Reading a minibinder's interface with a HigA antidote protein

The target is a HigA family addiction module antidote protein from a Rhodospirillaceae bacterium: MPALKPGAHPGQVLDSEFMRPFGLSRAALADAIKVPPSRIGAIVRGERRITAETAMRLSRHLCTTEEFWLRLQAAHDLTKAKAAFGKQVNAQVKPRRTSTREGGPAPEQA

The starting binder has 90 residues: PIDLKKFLEEDLADFKKMAEEGKKSVEDMEIIMESSYIDWLELLEQLKEEGAENIEELKELIKEVMEKMEKILKEYRRWMRRNGGKPRPR

The two are predicted to dock like this:
């Protein structure tokens, strides 16, 4: 599967992979998807998240899936959260032990 | 850091320009105004969480810009009704 740049802000992807190659200005994209131009500018500069509503508009106009933008946003958010809280979460919360039984349910031997 | 005052100024200027061009439907102008307001409130809340000191000033500025946009939209609706919906460029 093609790897997306993990942790990259989705606005960077929007700018480098869509707007620049397609020659779309911030104003042109904003007009096409019926949002304020300032929203596009802020997203591209990494100042705002891509919300689900914006993702729906972008996916329809740029012919991506909605999941594409949401996945990029989630990956970015998770990368930031790991940097901020990763050690704390690992220290405070332990995995539930659901697979520590080595003998598990034995299949019948027919 | 977020500069909400700059966003407010840009959005108002853009809205005035859109109204002067007369190419958008009334519905599209309403959508843009509503979306701008939502964006400003989200940014204001973010600034409040970050401990910005000028929250009340920014609230007043939001009110002022909204009033100006509402006036522009009201005039735009009147113009569109009087002109019978001018043909839009294709």
């Amino acid at each position: 599967m093609p790897a997306l740049k993990p942790g990259a802000h989705p606005g960077q992807v929007l700018d480098s992979e869509f707007m620049r190659p397609f020659g779309l200005s911030r104003a042109a994209l904003a007009d096409a998807i019926k949002v304020p131009p300032s929203r596009i500018g802020a997203i591209v500069r990494g100042e705002r998240r891509i919300t689900a509503e914006t993702a729906m508009r972008l996916s329809r106009h740029l012919c991506t899936t909605e999941e594409f933008w949401l996945r990029l946003q989630a990956a970015h958010d998770l990368t930031k959260a790991k940097a901020a809280f990763g050690k704390q979460v690992n220290a405070q919360v332990k995995p539930r032990r659901t697979s520590t039984r080595e003998g598990g349910p034995a299949p019948e031997q027919a | 850091p977020i500069d909400l005052k700059k966003f407010l100024e840009e959005d108002l200027a853009d809205f005035k320009k859109m109204a002067e061009e007369g190419k958008k439907s009334v519905e599209d102008m309403e959508i843009i105004m509503e979306s701008s307001y939502i964006d400003w409130l989200e940014l204001l809340e973010q600034l409040k969480e970050e401990g910005a000191e000028n929250i009340e000033e920014l609230k007043e500025l939001i009110k002022e810009v909204m009033e100006k946009m509402e006036k522009i939209l009201k005039e735009y609706r009147r113009w569109m009704r009087r002109n019978g919906g001018k043909p839009r460029p294709r």

The site runs along the target's D31 to A42 stretch and into the loop holding E47 and R48, mixing charged side chains with nonpolar ones such as V35, P36 and P37. The binder meets it mainly with its first two helices. All structures and binding effects here come from computation, not measurement. Each design is compared with the incumbent, the best design so far.

Problem: Binder I31 grazes target K34, and binder S35 rests against target P36. What happens with I to F at position 31 and S to N at position 35?

Solution: Predicted binding is weaker, and the design has no reliable placement on the target. Both side chains grow, so crowding is plausible, but either could be responsible.

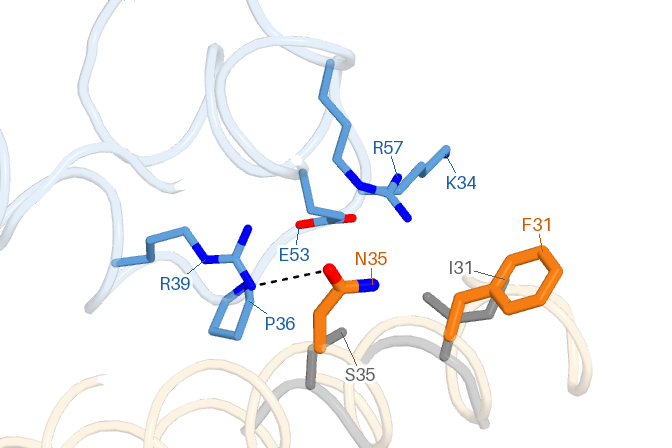
I to F at position 31 and S to N at position 35 near target K34, P36 and R39, with old side chains gray, new ones orange and target residues blue. Here and below, any dashes link polar atoms that lie close in one sampled model; a bond that most other predictions lack is treated as absent in the text.

Problem: In the first helix, F7 lies against target S38 and A42, while D11 hydrogen bonds to that same serine. How do F to E at position 7 and D to S at position 11 fare?

Solution: Computed binding goes down sharply, leaving the binding mode uncertain. Losing a ring and shortening a hydrogen-bonding partner could each loosen this helix's hold.

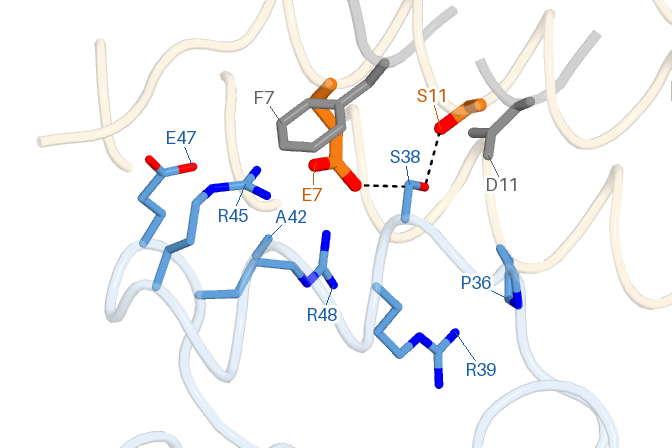
F to E at position 7 and D to S at position 11, beside target S38, A42 and R48.

Problem: I32, in the binder's second helix, touches target V35. Does I to L at position 32 matter?

Solution: Predicted binding is about the same, and the incumbent stays. Leucine touches target P36 instead, apparently trading one nonpolar contact for another.

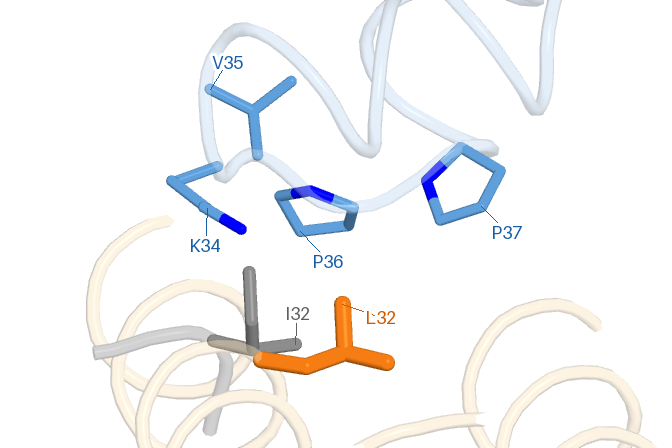
I to L at position 32, with target V35 and P36.

Problem: Binder D14 only brushes target P37, and binder D28 forms a salt bridge with target K34. What follows from D to S at position 14 and D to V at position 28?

Solution: The design is predicted to bind much more weakly, with no dependable pose. Valine cannot form the salt bridge, though the change at 14 may contribute too.

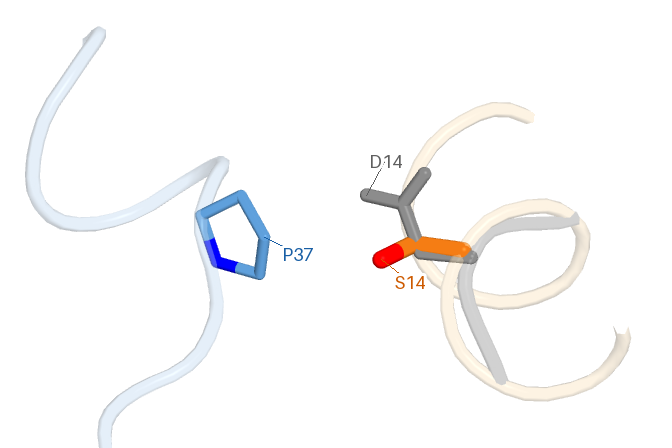
D to S at position 14 near target P37, overlaid on the earlier design's pose.

Problem: What about D to Y at position 11 alone, replacing the aspartate that hydrogen bonds to target S38?

Solution: This substitution is predicted to destabilize the complex greatly, and no trustworthy arrangement emerges. A bulky, neutral ring is probably a poor substitute for a compact carboxylate.

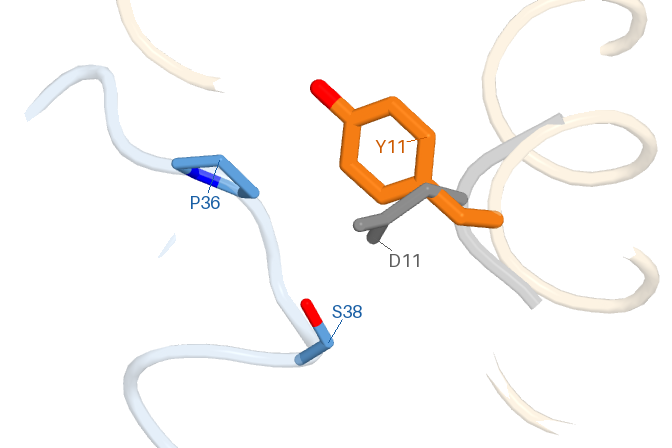
D to Y at position 11 near target P36 and S38, overlaid on the earlier design's pose.

Problem: Glutamine offers an amide in place of the carboxylate that meets target S38. What does D to Q at position 11 do?

Solution: Predicted binding is far weaker, and the pose is again uncertain. Serine, tyrosine and glutamine can all hydrogen bond, which suggests that aspartate's charge or exact reach matters here.

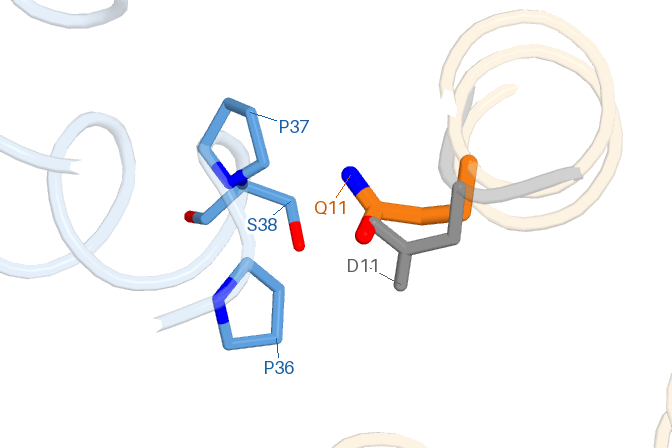
D to Q at position 11 near target P36, P37 and S38, overlaid on the earlier design's pose.

Problem: The ring of binder F7 covers target S38 and A42. How does F to D at position 7 fare by itself?

Solution: Computed binding goes down, without a convincing docked structure. Aspartate probably offers too little nonpolar surface, and it may bring negative charge near target E47.

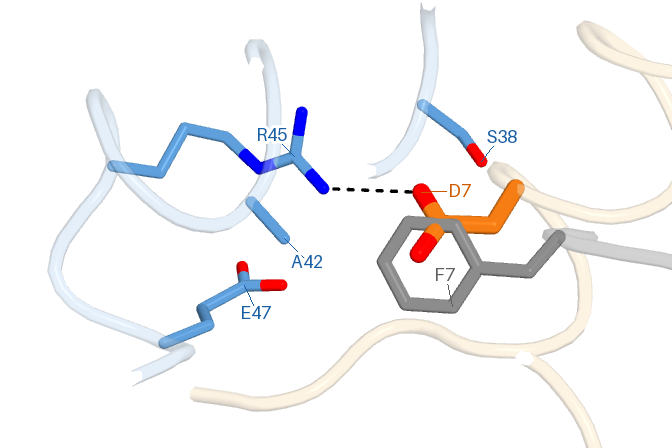
F to D at position 7, with target S38, A42 and E47.

Problem: L43, in the second helix, leans on target R48. What is the effect of L to F at position 43?

Solution: The design is predicted to bind much more tightly and becomes the incumbent. F43 lies against target R49, and the whole pose shifts. Binder D11 gives up its hydrogen bond to target S38 for a salt bridge with target R48, and both D11 and D14 now touch target P36. Binder M18 and S35 lose their contacts with target P37 and P36, respectively. An aromatic face suits arginine, but the gain may owe as much to the rearrangement.

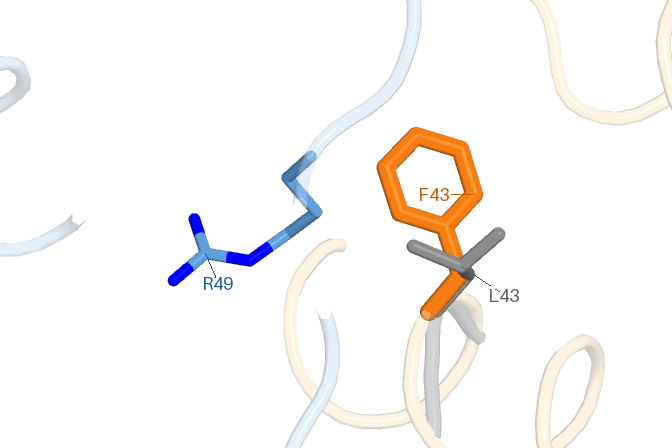
L to F at position 43 beside target R49, with the old binder overlaid on the new pose.

Problem: Binder F7 now sits against target E47 and R48, while binder E42 touches target T51 and hydrogen bonds to the target backbone at A52. What comes of F to S at position 7 and E to R at position 42?

Solution: Computed binding falls steeply. S7 keeps only the R48 contact, and R42 keeps T51 but loses the backbone bond. Either loss could matter, and the return of D11's bond to target S38 does not compensate.

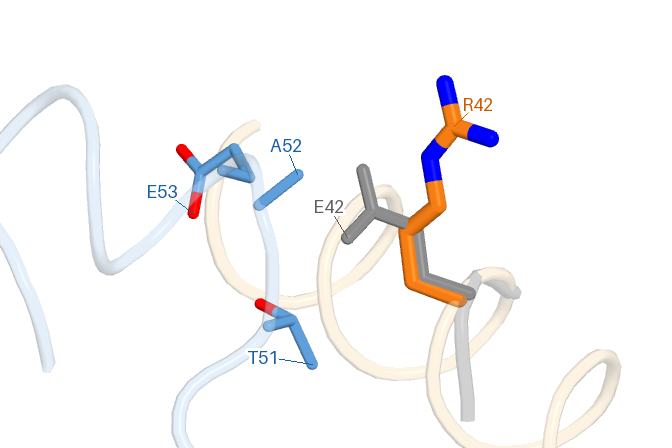
E to R at position 42, with target T51, A52 and E53.

Problem: K24, in a binder loop, pairs with target D31, and binder E42 meets target T51 and A52. How do K to R at position 24 and E to Q at position 42 compare?

Solution: Mild as they look, together they are predicted to destabilize the complex severely, leaving its geometry unresolved. Arginine preserves a charge while glutamine removes one, so position 42 is the likelier, though unproven, cause.

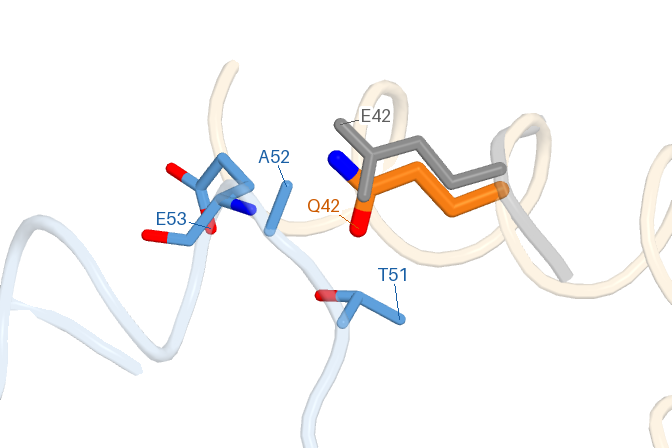
E to Q at position 42 near target T51, A52 and E53, overlaid on the earlier design's pose.

Problem: With binder F7 against target E47 and R48, and binder E42 bonded to the target backbone, what results from F to Y at position 7 and E to N at position 42?

Solution: Predicted binding is much weaker, and the binder cannot be placed reliably. Asparagine is shorter and uncharged, but tyrosine's added hydroxyl could also interfere.

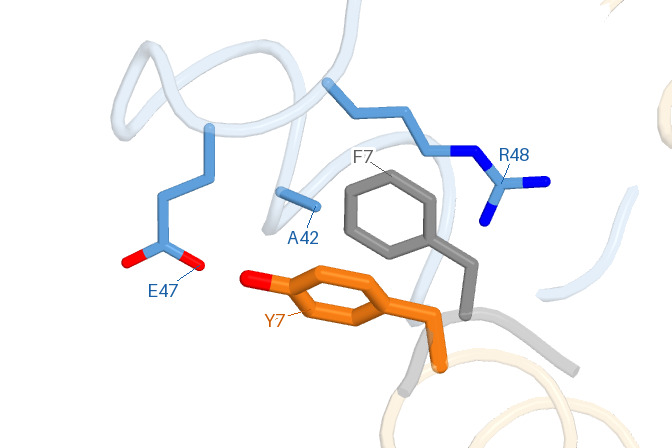
F to Y at position 7 near target A42, E47 and R48, overlaid on the earlier design's pose.

Problem: What does F to Q at position 7 do alone, in the spot against target E47 and R48?

Solution: Computed binding drops a long way. Q7 touches and hydrogen bonds to R48 but loses E47. Elsewhere, D11 regains its bond to target S38, and binder K6 no longer sits near the like-charged target R45. The ring's broad surface seems to be worth more than these polar changes.

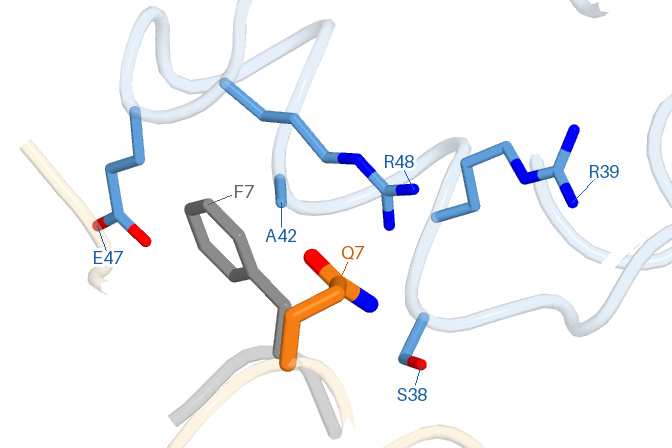
F to Q at position 7, with target S38, E47 and R48.

Problem: Binder D14 now nestles against target P36 and P37 and hydrogen bonds to both the backbone and side chain of target S38. Binder S36 skims target P36 and R39. What about D to S at position 14 with S to A at position 36?

Solution: The design is predicted to bind far more weakly. S14 just reaches P37, and A36 only skims P36. D11 bonds to target S38 again, but binder I32 loses target V35 and binder Q46 loses its hydrogen bond to target R49. The missing D14 bonds are the likeliest cause, although this pairing cannot establish it.

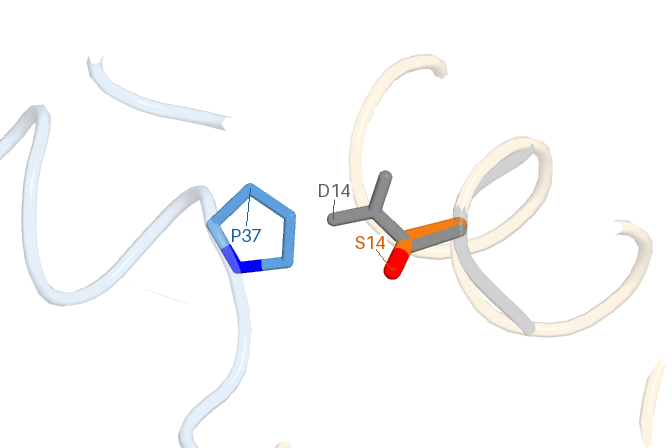
D to S at position 14 near target P37, with the old binder overlaid on the new pose.

Problem: E10, in the first helix, makes glancing contact with target S38 and R45. What does E to S at position 10 change?

Solution: Computed binding holds roughly steady, so the substitution is not kept. S10 and D11 both gain hydrogen bonds to target S38, while binder D39 loses its salt bridge with target R39. These changes may cancel.

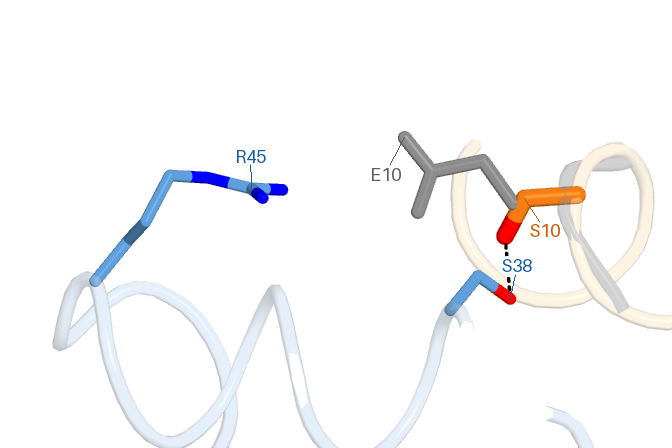
E to S at position 10, with target S38 and R45.

Problem: Binder L8 has no lasting target contact, and binder F43 lies against target R49. How do L to I at position 8 and F to E at position 43 fare?

Solution: Predicted binding is stronger, and both substitutions enter the incumbent. I8 still makes no steady contact, while E43 touches target R49 and T51 and forms a salt bridge with that arginine. Binder I2 gains contact with target R49, and E42 with target A52, although the D39 bridge to target R39 and the Q46 bond to target R49 disappear. Charge pairing plausibly helps, but an indirect effect of I8 cannot be excluded.

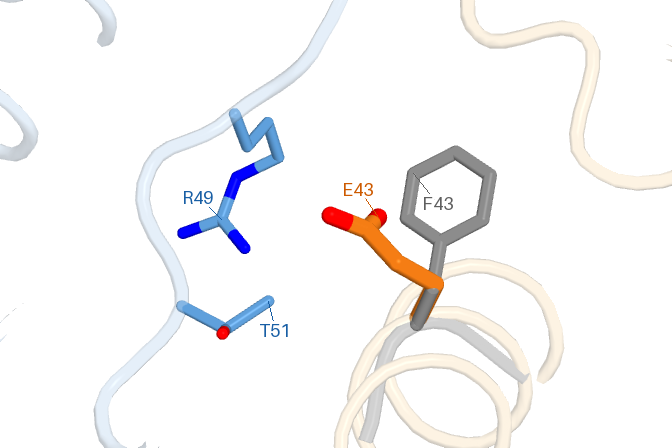
F to E at position 43, with target R49 and T51.

Problem: Binder D14 holds the target's P36 to S38 segment, and binder I32 rests on target K34, V35 and P36. What happens with D to V at position 14 and I to R at position 32?

Solution: Computed binding goes down heavily. V14 retains only P37, though D11 picks up target S38. R32 bridges to target D31, touches K34 and bonds to the V35 backbone, but loses P36. Binder D28 also ends up near the like-charged target D31. The new polar contacts seem unable to offset the lost bonds and nonpolar fit.

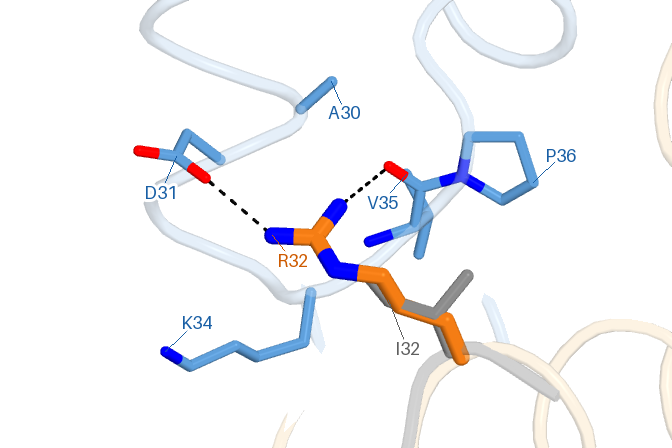
I to R at position 32, with target D31, K34, V35 and P36.

Problem: Binder I38, in the second helix, presses against target E53. What does I to M at position 38 do?

Solution: Predicted binding is essentially unchanged, and the incumbent stands. Methionine makes only faint contact with E53, suggesting that this contact contributes little.

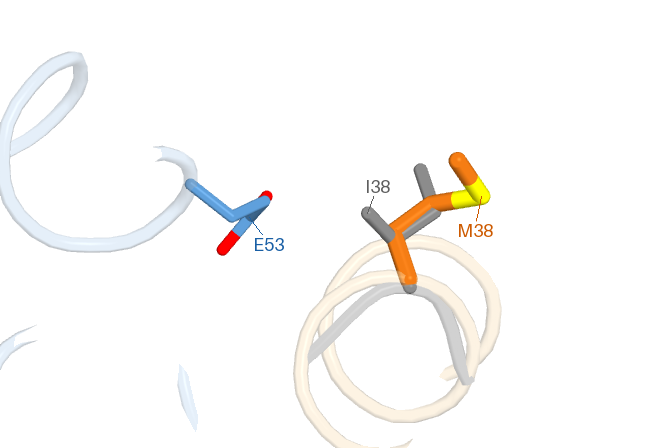
I to M at position 38, with target E53.

The best design carries L to I at position 8 and, by way of phenylalanine, L to E at position 43. It is predicted to bind much more tightly than the start, with a confidently modelled interface. Its sequence is: PIDLKKFIEEDLADFKKMAEEGKKSVEDMEIIMESSYIDWLEELEQLKEEGAENIEELKELIKEVMEKMEKILKEYRRWMRRNGGKPRPR

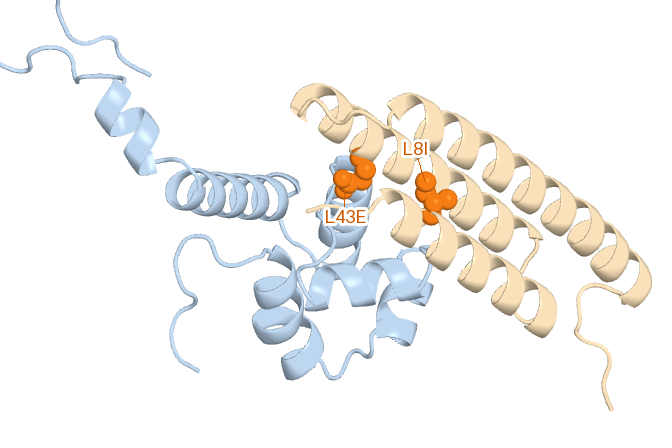
The final complex, with the target pale blue, the binder pale orange and side chains that differ from the start as orange spheres.

For this target, the predictions favor acidic binder side chains facing its arginines and exposed backbone. D11 and D39 pair with target R48, E43 pairs with target R49, and D14 and E42 hydrogen bond to the target backbone at S38 and at A52 and E53, respectively. The case for D11 rests on single substitutions in the starting pose, whereas D14 and E42 change only alongside other residues, and D39 is untested.

Around these, the predictions favor phenylalanine at binder position 7 against target E47 and R48, and isoleucine or leucine at 32 near target V35 and P36. Binder S35 hydrogen bonds to target R39, E53 and R57, while binder K24 and D28 complement target D31 and K34. Positions 10 and 38 tolerate the substitutions tried. The predictions argue against replacing F7 with a polar side chain or removing the carboxylates at 11, 14 and 42, even when the design gains a hydrogen bond in exchange.